# A nanobody against a halobacterial output domain

The surface this nanobody covers is mostly helical and has two chemical characters. One part is nonpolar, built from leucine, valine and phenylalanine side chains, and the other is rich in aspartate and glutamate. It belongs to a halobacterial output domain-containing protein from Natronoarchaeum, of which the sequence here may be a single domain.

Target: MDIPPDAETVEIDLDTAVDVQILELVARVADRPVLELPALFDVVDSEALDVIVRDGIGITAMFEYADCMVHIDGTQIAVELLPG

Starting nanobody, 125 residues: QVQLQESGGGTVQPGGSLKLSCSAAPELFRMVPAVGWFRQAPGQEREFVAGIRWRDGSTYYADSVKGRFTISRDNAMNAVYLQMNSVKAEDTAVYYCAASLSSRRLTTESQFQYWGQGTQVTVSS

The predicted pose of the binder on its target:
């Protein structure tokens, strides 16, 4: 597991698009309203990401979004606030 | 806080046409990959009517309205429209505009996070 120990982590719900779950967790960690965040689909192909997480096995991804580092590791999403 | 506002409802004769509009705060349409229309007749559950995906402009419809209704968007006006043609009595309902943070093509109301207040459409002779 390469998720930082101070990251906020949730289990992925496969019945909900992963992009929605990323948005909600990032909004919570960054303490910002969802509608004030940058659009996720401008940073990553959020539809493609959802497909590979939903249909894949052992998927690992990491990317910067909204002053956070977003991690996907198996069945979890983890988010940590970046320093500045 | 109201993020979506429907307009254009009213009374229309069977076989006639009506155009509904949905306006939204600019930050909403910037964020959401999907916008849709739902409707609710008296005593019925809210049901999906039409949806449009923001990025590629693709549209999808409930079988009951396919071929008669058209959803479209106008980026300059921050608006989404529902053109209702060949209307029938069963189209009588309150029509709601809704937006979803989800990139999936969704037809279930629980998957939409933002809702307007609704506009009444009545089809009567």
């Amino acid at each position: 597991m390469d998720i930082p120990p101070d990251a906020e982590t949730v289990e992925i719900d496969l019945d909900t698009a992963v992009d929605v779950q990323i948005l909600e967790l990032v909004a919570r960690v960054a303490d910002r309203p969802v509608l004030e965040l940058p659009a996720l689909f401008d940073v990553v192909d959020s539809e493609a990401l959802d497909v590979i997480v939903r249909d894949g096995i052992g998927i690992t991804a990491m990317f910067e979004y909204a002053d956070c580092m977003v991690h996907i590791d198996g069945t979890q999403i983890a988010v940590e606030l970046l320093p500045g | 806080q109201v993020q979506l506002q429907e307009s254009g409802g009213g009374t229309v004769q069977p076989g006639g046409s009506l155009k509904l509009s949905c306006s939204a705060a600019p930050e909403l349409f910037r964020m959401v990959p999907a916008v849709g229309w739902f409707r609710q007749a008296p005593g019925q559950e809210r049901e999906f009517v039409a949806g449009i995906r923001w990025r590629d402009g693709s549209t999808y419809y409930a079988d009951s309205v396919k071929g008669r209704f058209t959803i479209s968007r106008d980026n300059a006006m921050n608006a989404v429209y529902l053109q209702m043609n060949s209307v029938k009595a069963e189209d009588t309902a309150v029509y709601y505009c809704a937006a979803s943070l989800s990139s999936r093509r969704l037809t279930t109301e629980s998957q939409f996070q933002y809702w307007g207040q609704g506009t009444q459409v009545t089809v009567s002779s």

Numbering runs sequentially along each chain and follows no antibody scheme. The structures are models, and computation alone decides whether a mutation strengthens binding, weakens it or leaves it unchanged.

At the start, the binder's CDR1 loop lies over target residues Val34 to Phe41, and CDR2 faces the target's Phe41, Asp42 and Glu47. CDR3 stretches from the target's Leu23 and Leu35 across to Asp19 and Asp50. Each round mutates the incumbent, the best design so far, and is judged against it.

## The nonpolar patch and the backbone beside it

Round 1 makes L101M in CDR3, where the binder's leucine packs against target Leu23 and Val34. The mutation is predicted to impair binding. Methionine reaches the same two residues, so the contacts alone do not explain the loss. A branched, less flexible side chain may simply fit this patch better.

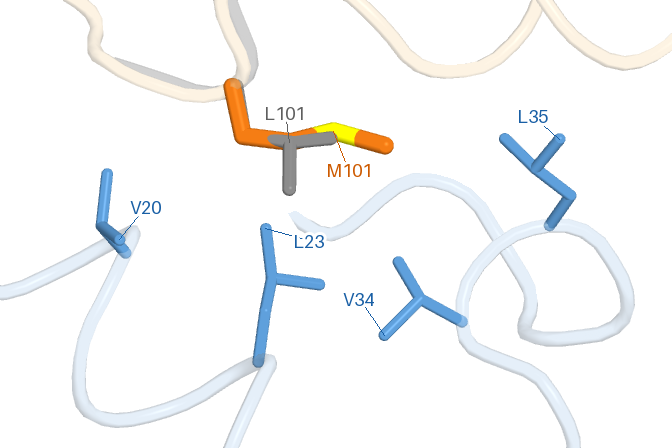
L101M beside target Val20, Leu23, Val34 and Leu35, with the old side chain in gray, the new one in orange and target residues in blue. Dashes in these pictures mark polar contacts in a single prediction; a bond that most other predictions lack is treated as absent in the text.

Round 2 turns to CDR1 with R30T. The binder's Arg30 hydrogen-bonds to the backbone of target Leu35 and Leu37. Threonine is predicted to impair binding severely, and the complex can no longer be modelled with confidence. Arginine can offer several hydrogen-bond donors at the end of a long side chain, and threonine is probably too short to stand in for it.

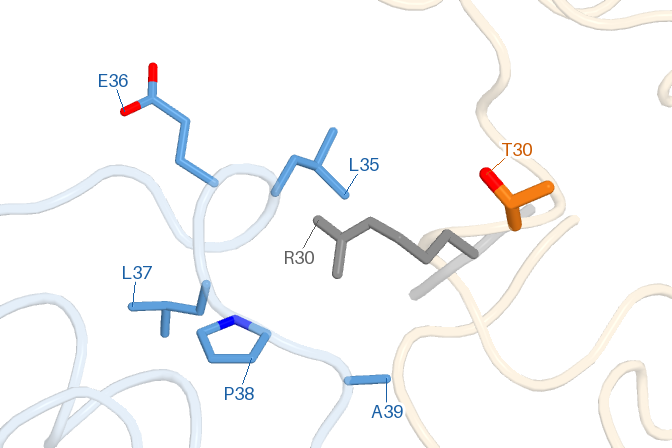
R30T near the target segment from Leu35 to Ala39.

Round 3 combines R30Y+Y114D, replacing that same arginine and a CDR3 tyrosine that rests on target Leu35. The predicted damage to binding is again large, with no reliable placement of the binder. Both original residues engage Leu35, so the pair may remove two supports from one spot, but their shares cannot be separated here.

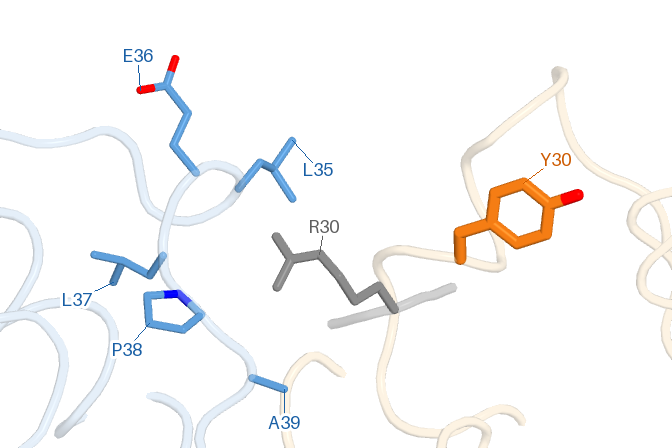
R30Y with target Leu35, Leu37 and their neighbors.

In round 4, R30K puts lysine in place of the arginine that bonds to the target backbone. This is predicted to impair binding, though less drastically than threonine. Lysine only grazes target Ala39 and Phe41 and makes neither backbone bond. Since the positive charge is retained, the shape and donor pattern of arginine's guanidinium group appear to be what counts.

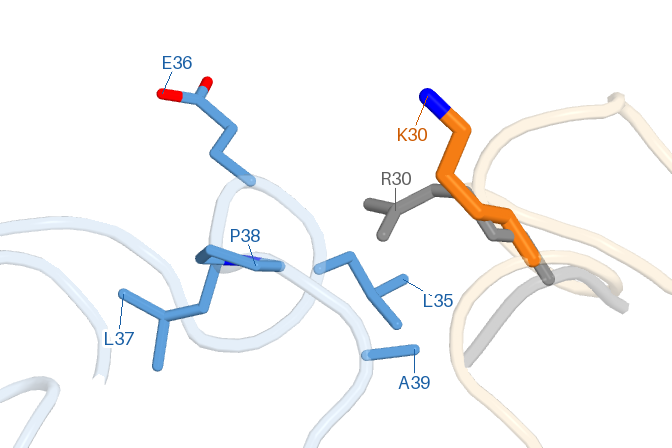
R30K alongside target Leu35, Glu36, Leu37, Pro38 and Ala39.

Round 5 tests E27M+M31V in CDR1. The binder's Glu27 lies against target Leu35, while Met31 spreads across target Val34, Leu35, Leu37 and Ala39. Together the mutations are predicted to impair binding. Met27 finds no stable partner, and Val31 reaches only Leu35. The binder's Val2 gains contact with Leu35, but Arg30 loses both backbone bonds and Arg104 loses one to target Leu14. Shortening residue 31 plausibly loosens the loop, although neither mutation is isolated.

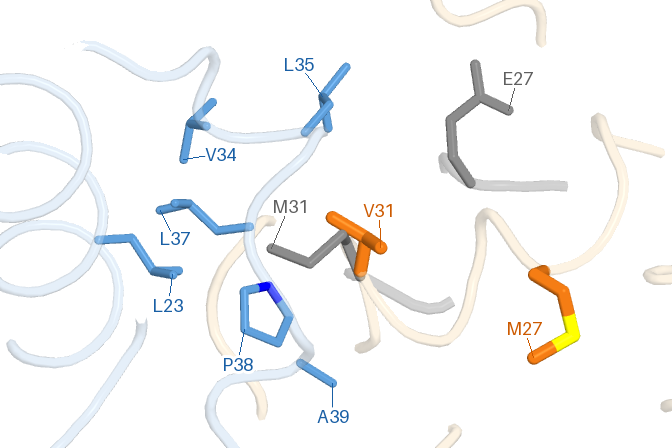
E27M+M31V with target residues including Val34, Leu35, Leu37 and Ala39.

Round 6 introduces A34H at a CDR1 position that makes no lasting contact with the target. The mutation is predicted to improve binding, and this design becomes the incumbent. Histidine makes no lasting contact either, so the interface offers no direct explanation. An effect on the shape of the neighboring loops is one possibility.

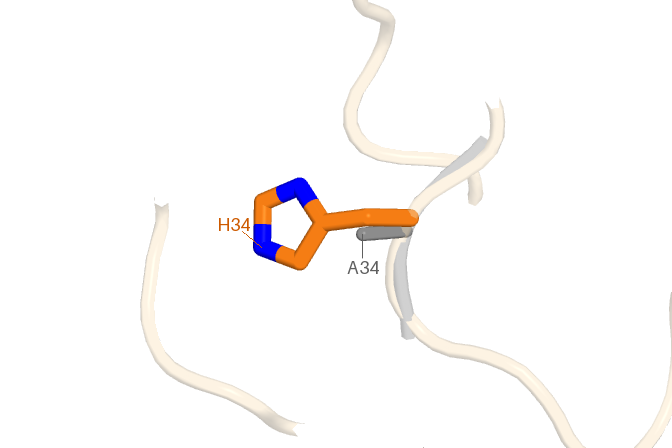
A34H in the binder, with no target residue near enough to be drawn.

## CDR3 across the acidic face and Leu35

Round 7 makes R104Q. The binder's Arg104 forms a salt bridge with target Asp50, bonds to the backbone of Leu14, and packs on Ala17 and Arg54, despite sharing the latter's charge. Glutamine is predicted to impair binding. It merely brushes target Asp19, Ser46 and Asp50, and the binder's Arg53 and Ser103 both let go of target Glu47. New contacts appear, from binder Met31, Gln111 and Gln113 to target Pro38, Asp15 and Val20 respectively, but apparently cannot make up for the lost charge pairs.

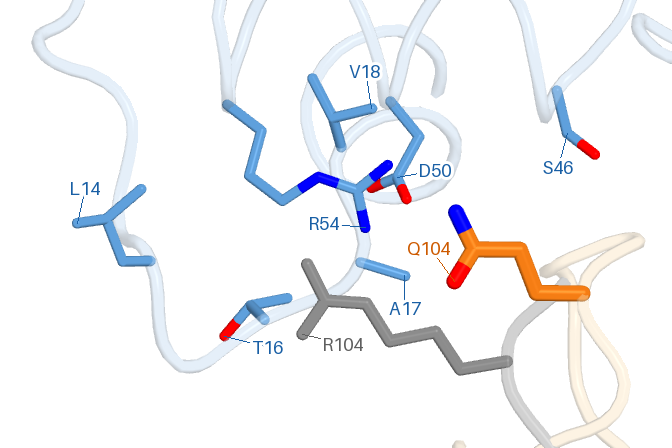
R104Q among target residues including Leu14, Ala17, Asp50 and Arg54.

Next door, round 8 tries S103L. The binder's serine hydrogen-bonds to target Asp19 through both backbone and side chain, and it packs against Glu47. The result is predicted to impair binding sharply. Leucine keeps the backbone bond and meets target Phe41 and Ser46, but it gives up the side-chain bond and the Glu47 contact. The salt bridge from binder Arg53 to Glu47 also breaks, suggesting that leucine's branched bulk disturbs the arrangement around that glutamate.

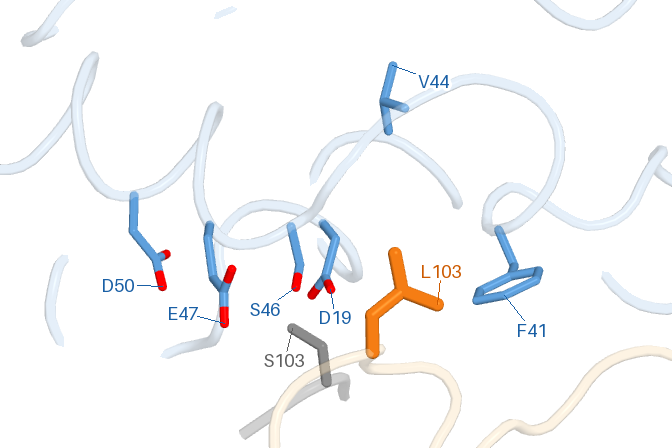
S103L surrounded by target Asp19, Phe41, Ser46 and Glu47.

Round 9 changes only the binder tyrosine that rests on target Leu35, with Y114L. Binding is predicted to suffer. Leucine still packs there, and binder Gln111 and Gln113 pick up target Asp15 and Val20, but Arg30 loses its bond to the Leu35 backbone. The broad aromatic ring may hold this region in register better than a smaller aliphatic group can.

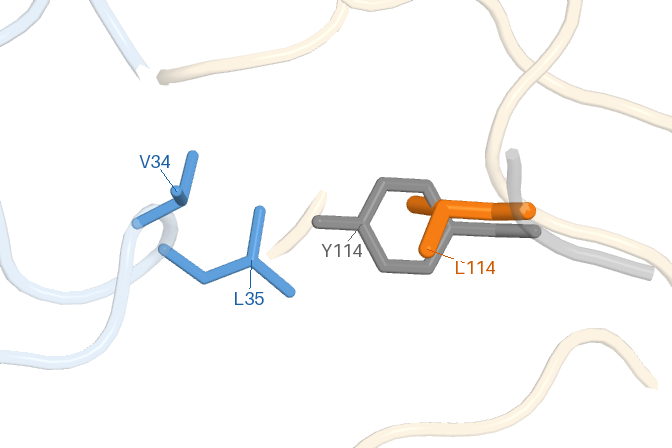
Y114L next to target Val34 and Leu35.

Round 10 pairs P33T+R104S. The binder's Pro33 sits against target Phe41, and Arg104 supplies the salt bridge to Asp50. This combination is predicted to impair binding. Thr33 still touches Phe41, Ser104 offers Asp50 a neutral hydrogen bond, and binder Leu101 slips off target Val34. The lost charge is a likely contributor, but removing proline's rigidity could matter too.

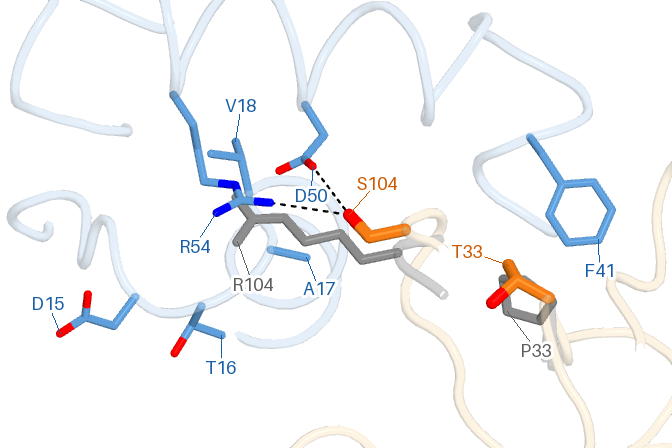
P33T+R104S with target residues including Ala17, Phe41, Asp50 and Arg54.

In round 11, Y114V replaces the binder's ring on target Leu35 with a short, branched side chain. A large loss of binding is predicted. Valine scarcely reaches Leu35, binder Arg30 loses both backbone bonds, and Met31 leaves target Val34, although Gln113 gains Val20. Comparison with leucine suggests that the less position 114 covers Leu35, the less secure the adjacent CDR1 contacts become.

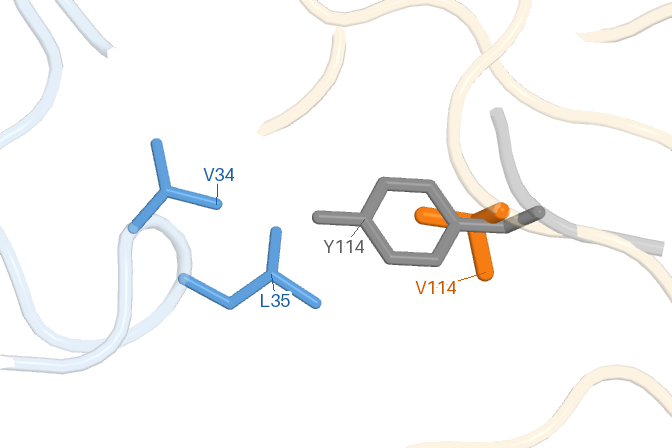
Y114V facing target Val34 and Leu35.

Round 12 makes R104N at the binder arginine that pairs with target Asp50. Asparagine is predicted to impair binding. It hydrogen-bonds to target Ser46 and Asp50, yet binder Arg53 and Ser103 lose Glu47, just as with glutamine. Neutral hydrogen bonds seem a poor substitute for a long, positively charged side chain on this acidic surface.

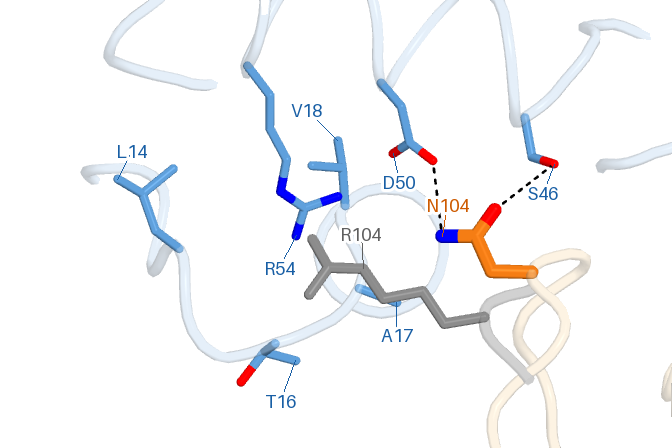
R104N near target Ala17, Ser46, Asp50 and Arg54.

Round 13 tests P33L+R104L, placing leucines where the binder meets target Phe41 and Asp50. The pair is predicted to impair binding. Leu33 maintains packing on Phe41, Leu104 retains only target Ala17, and binder Leu101 again loses Val34. Every replacement of Arg104 so far sacrifices the salt bridge, which offers a common explanation. The proline's own contribution is unresolved because it changes only together with the arginine.

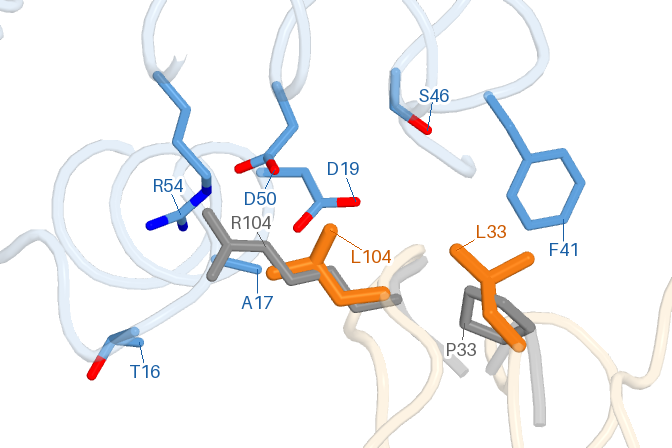
P33L+R104L with target residues including Ala17, Phe41 and Asp50.

## The rim and the center of the interface

Round 14 makes E27H in CDR1, where the incumbent's glutamate has only a glancing contact with target Leu35. Histidine is predicted to impair binding. It has no persistent target contact, and binder Arg30 loses its bond to the Leu35 backbone. That bond also disappears with E27M+M31V, so Glu27 may help position the loop while contributing little contact itself.

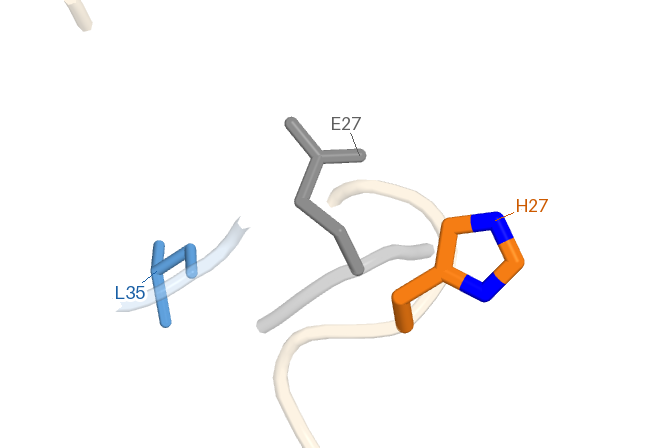
E27H near target Leu35.

Round 15 tries S103M at the binder serine that bonds to target Asp19 and touches Glu47. Methionine is predicted to improve binding, and the incumbent now carries A34H+S103M. Like leucine, methionine keeps the backbone bond to Asp19, forfeits the side-chain bond and reaches target Phe41. Unlike leucine, it preserves the packing on Glu47 and spares binder Arg53's salt bridge. Its flexible, unbranched chain probably adds nonpolar contact without crowding its neighbors. Binder Gln111 and Gln113 also engage target Asp15 and Val20, but they do so in some unsuccessful rounds as well.

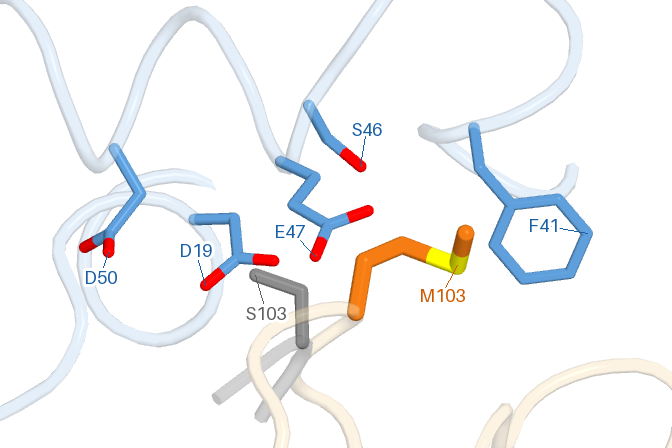
S103M amid target Asp19, Phe41, Ser46, Glu47 and Asp50.

Round 16 combines S58N+L106S. The binder's Ser58 in CDR2 has no regular target contact, and Leu106 in CDR3 only skims target Ala17. The pair is predicted to improve binding, so both mutations join the incumbent. Neither new residue settles against the target, leaving the gain unexplained by contacts. Replacing a little-used nonpolar side chain with a polar one might help, but neither mutation can be credited alone.

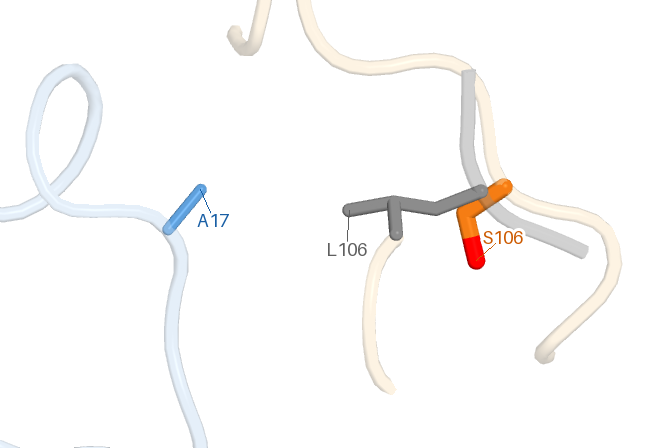
L106S near target Ala17.

Round 17 adds one methylene group with V32I, at a CDR1 position that does not steadily touch the target. This is predicted to impair binding. Isoleucine also stays out of contact, while binder Leu28 gains packing on target Leu35. These contacts do not account for the loss, though the extra bulk could alter packing within the binder.

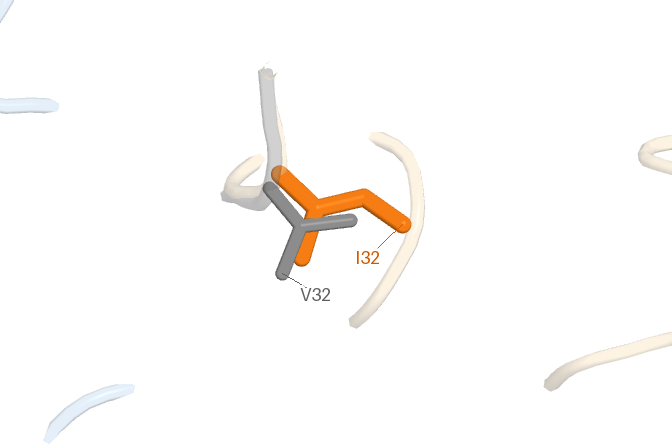
V32I in the binder, with no target residue within drawing range.

Round 18 tests Y114D by itself, exchanging the binder's ring on target Leu35 for a carboxylate. The mutation is predicted to impair binding greatly. Aspartate makes no stable contact, and binder Leu101 loses both target Leu23 and Val34, although Leu28 gains Leu35. A short, charged side chain is presumably unable to cover this nonpolar surface, which fits the trend from leucine and valine.

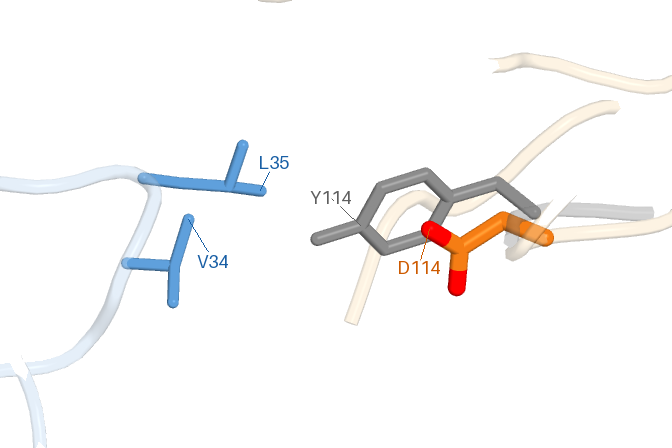
Y114D opposite target Val34 and Leu35.

Round 19 makes Q111H in CDR3, where the binder's glutamine hydrogen-bonds to the backbone of target Asp15. Binding is predicted to remain about the same, and the incumbent keeps Gln111. Histidine makes the equivalent bond, suggesting that either polar side chain can serve here.

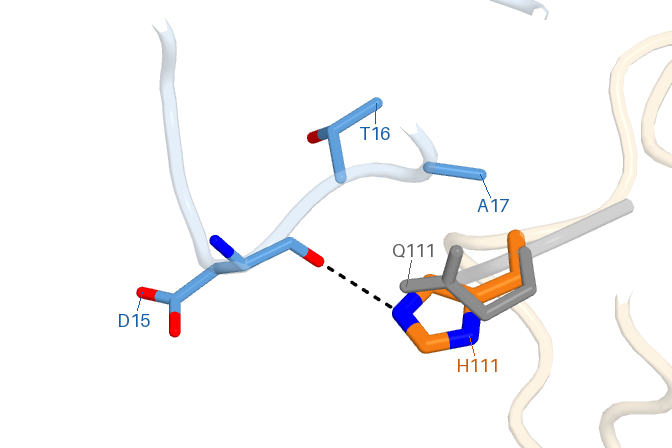
Q111H beside target Asp15, Thr16 and Ala17.

## The whole interface

The best design is the one from round 16, carrying A34H+S58N+S103M+L106S. It is predicted to bind far better than the starting nanobody, and its interface is modelled with confidence. Of the four new residues, only Met103 makes steady contact with the target.

Final sequence: QVQLQESGGGTVQPGGSLKLSCSAAPELFRMVPHVGWFRQAPGQEREFVAGIRWRDGNTYYADSVKGRFTISRDNAMNAVYLQMNSVKAEDTAVYYCAASLSMRRSTTESQFQYWGQGTQVTVSS

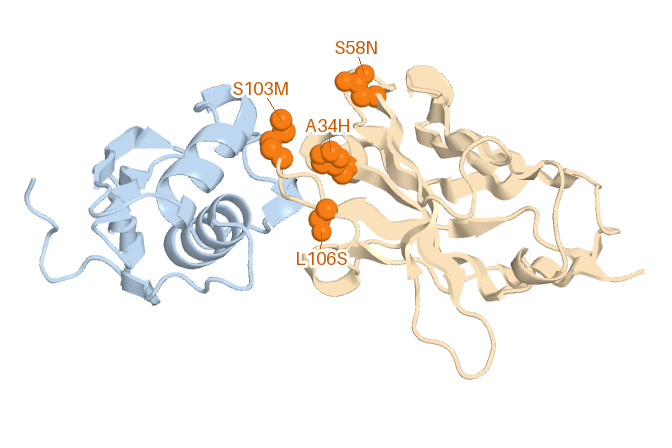
The final complex, with the target in pale blue, the binder in pale orange and side chains that differ from the start as orange spheres.

## What the target wants

On the nonpolar patch formed by target Leu23, Val34 and Leu35, the predictions favor leucine at binder position 101 and a large ring at 114, where tyrosine beats every smaller or charged alternative tried. Arginine at binder position 30 is preferred for bonding to the backbone of target Leu35 and Leu37, and positive charge alone does not replace it. Binder Met31 and Pro33 extend the packing toward target Phe41, though neither is tested on its own.

On the acidic face, the predictions favor arginine at binder position 104 opposite target Asp50, even with the target's Arg54 nearby. Binder Arg53 and Arg55, never mutated here, pair with target Glu47 and Asp42. Position 103 does best with flexible methionine, which reaches Phe41 while keeping its backbone bond to Asp19 and leaving the Glu47 pairing intact. Binder position 111 accepts glutamine or histidine.

The predictions count against leucine at binder position 103, neutral residues at 104, small or acidic residues at 114, and the tested replacements of Arg30 and Glu27. Binder positions with little or no target contact also deserve attention: the models favor His34 and the Asn58 and Ser106 pair, and prefer valine to isoleucine at 32.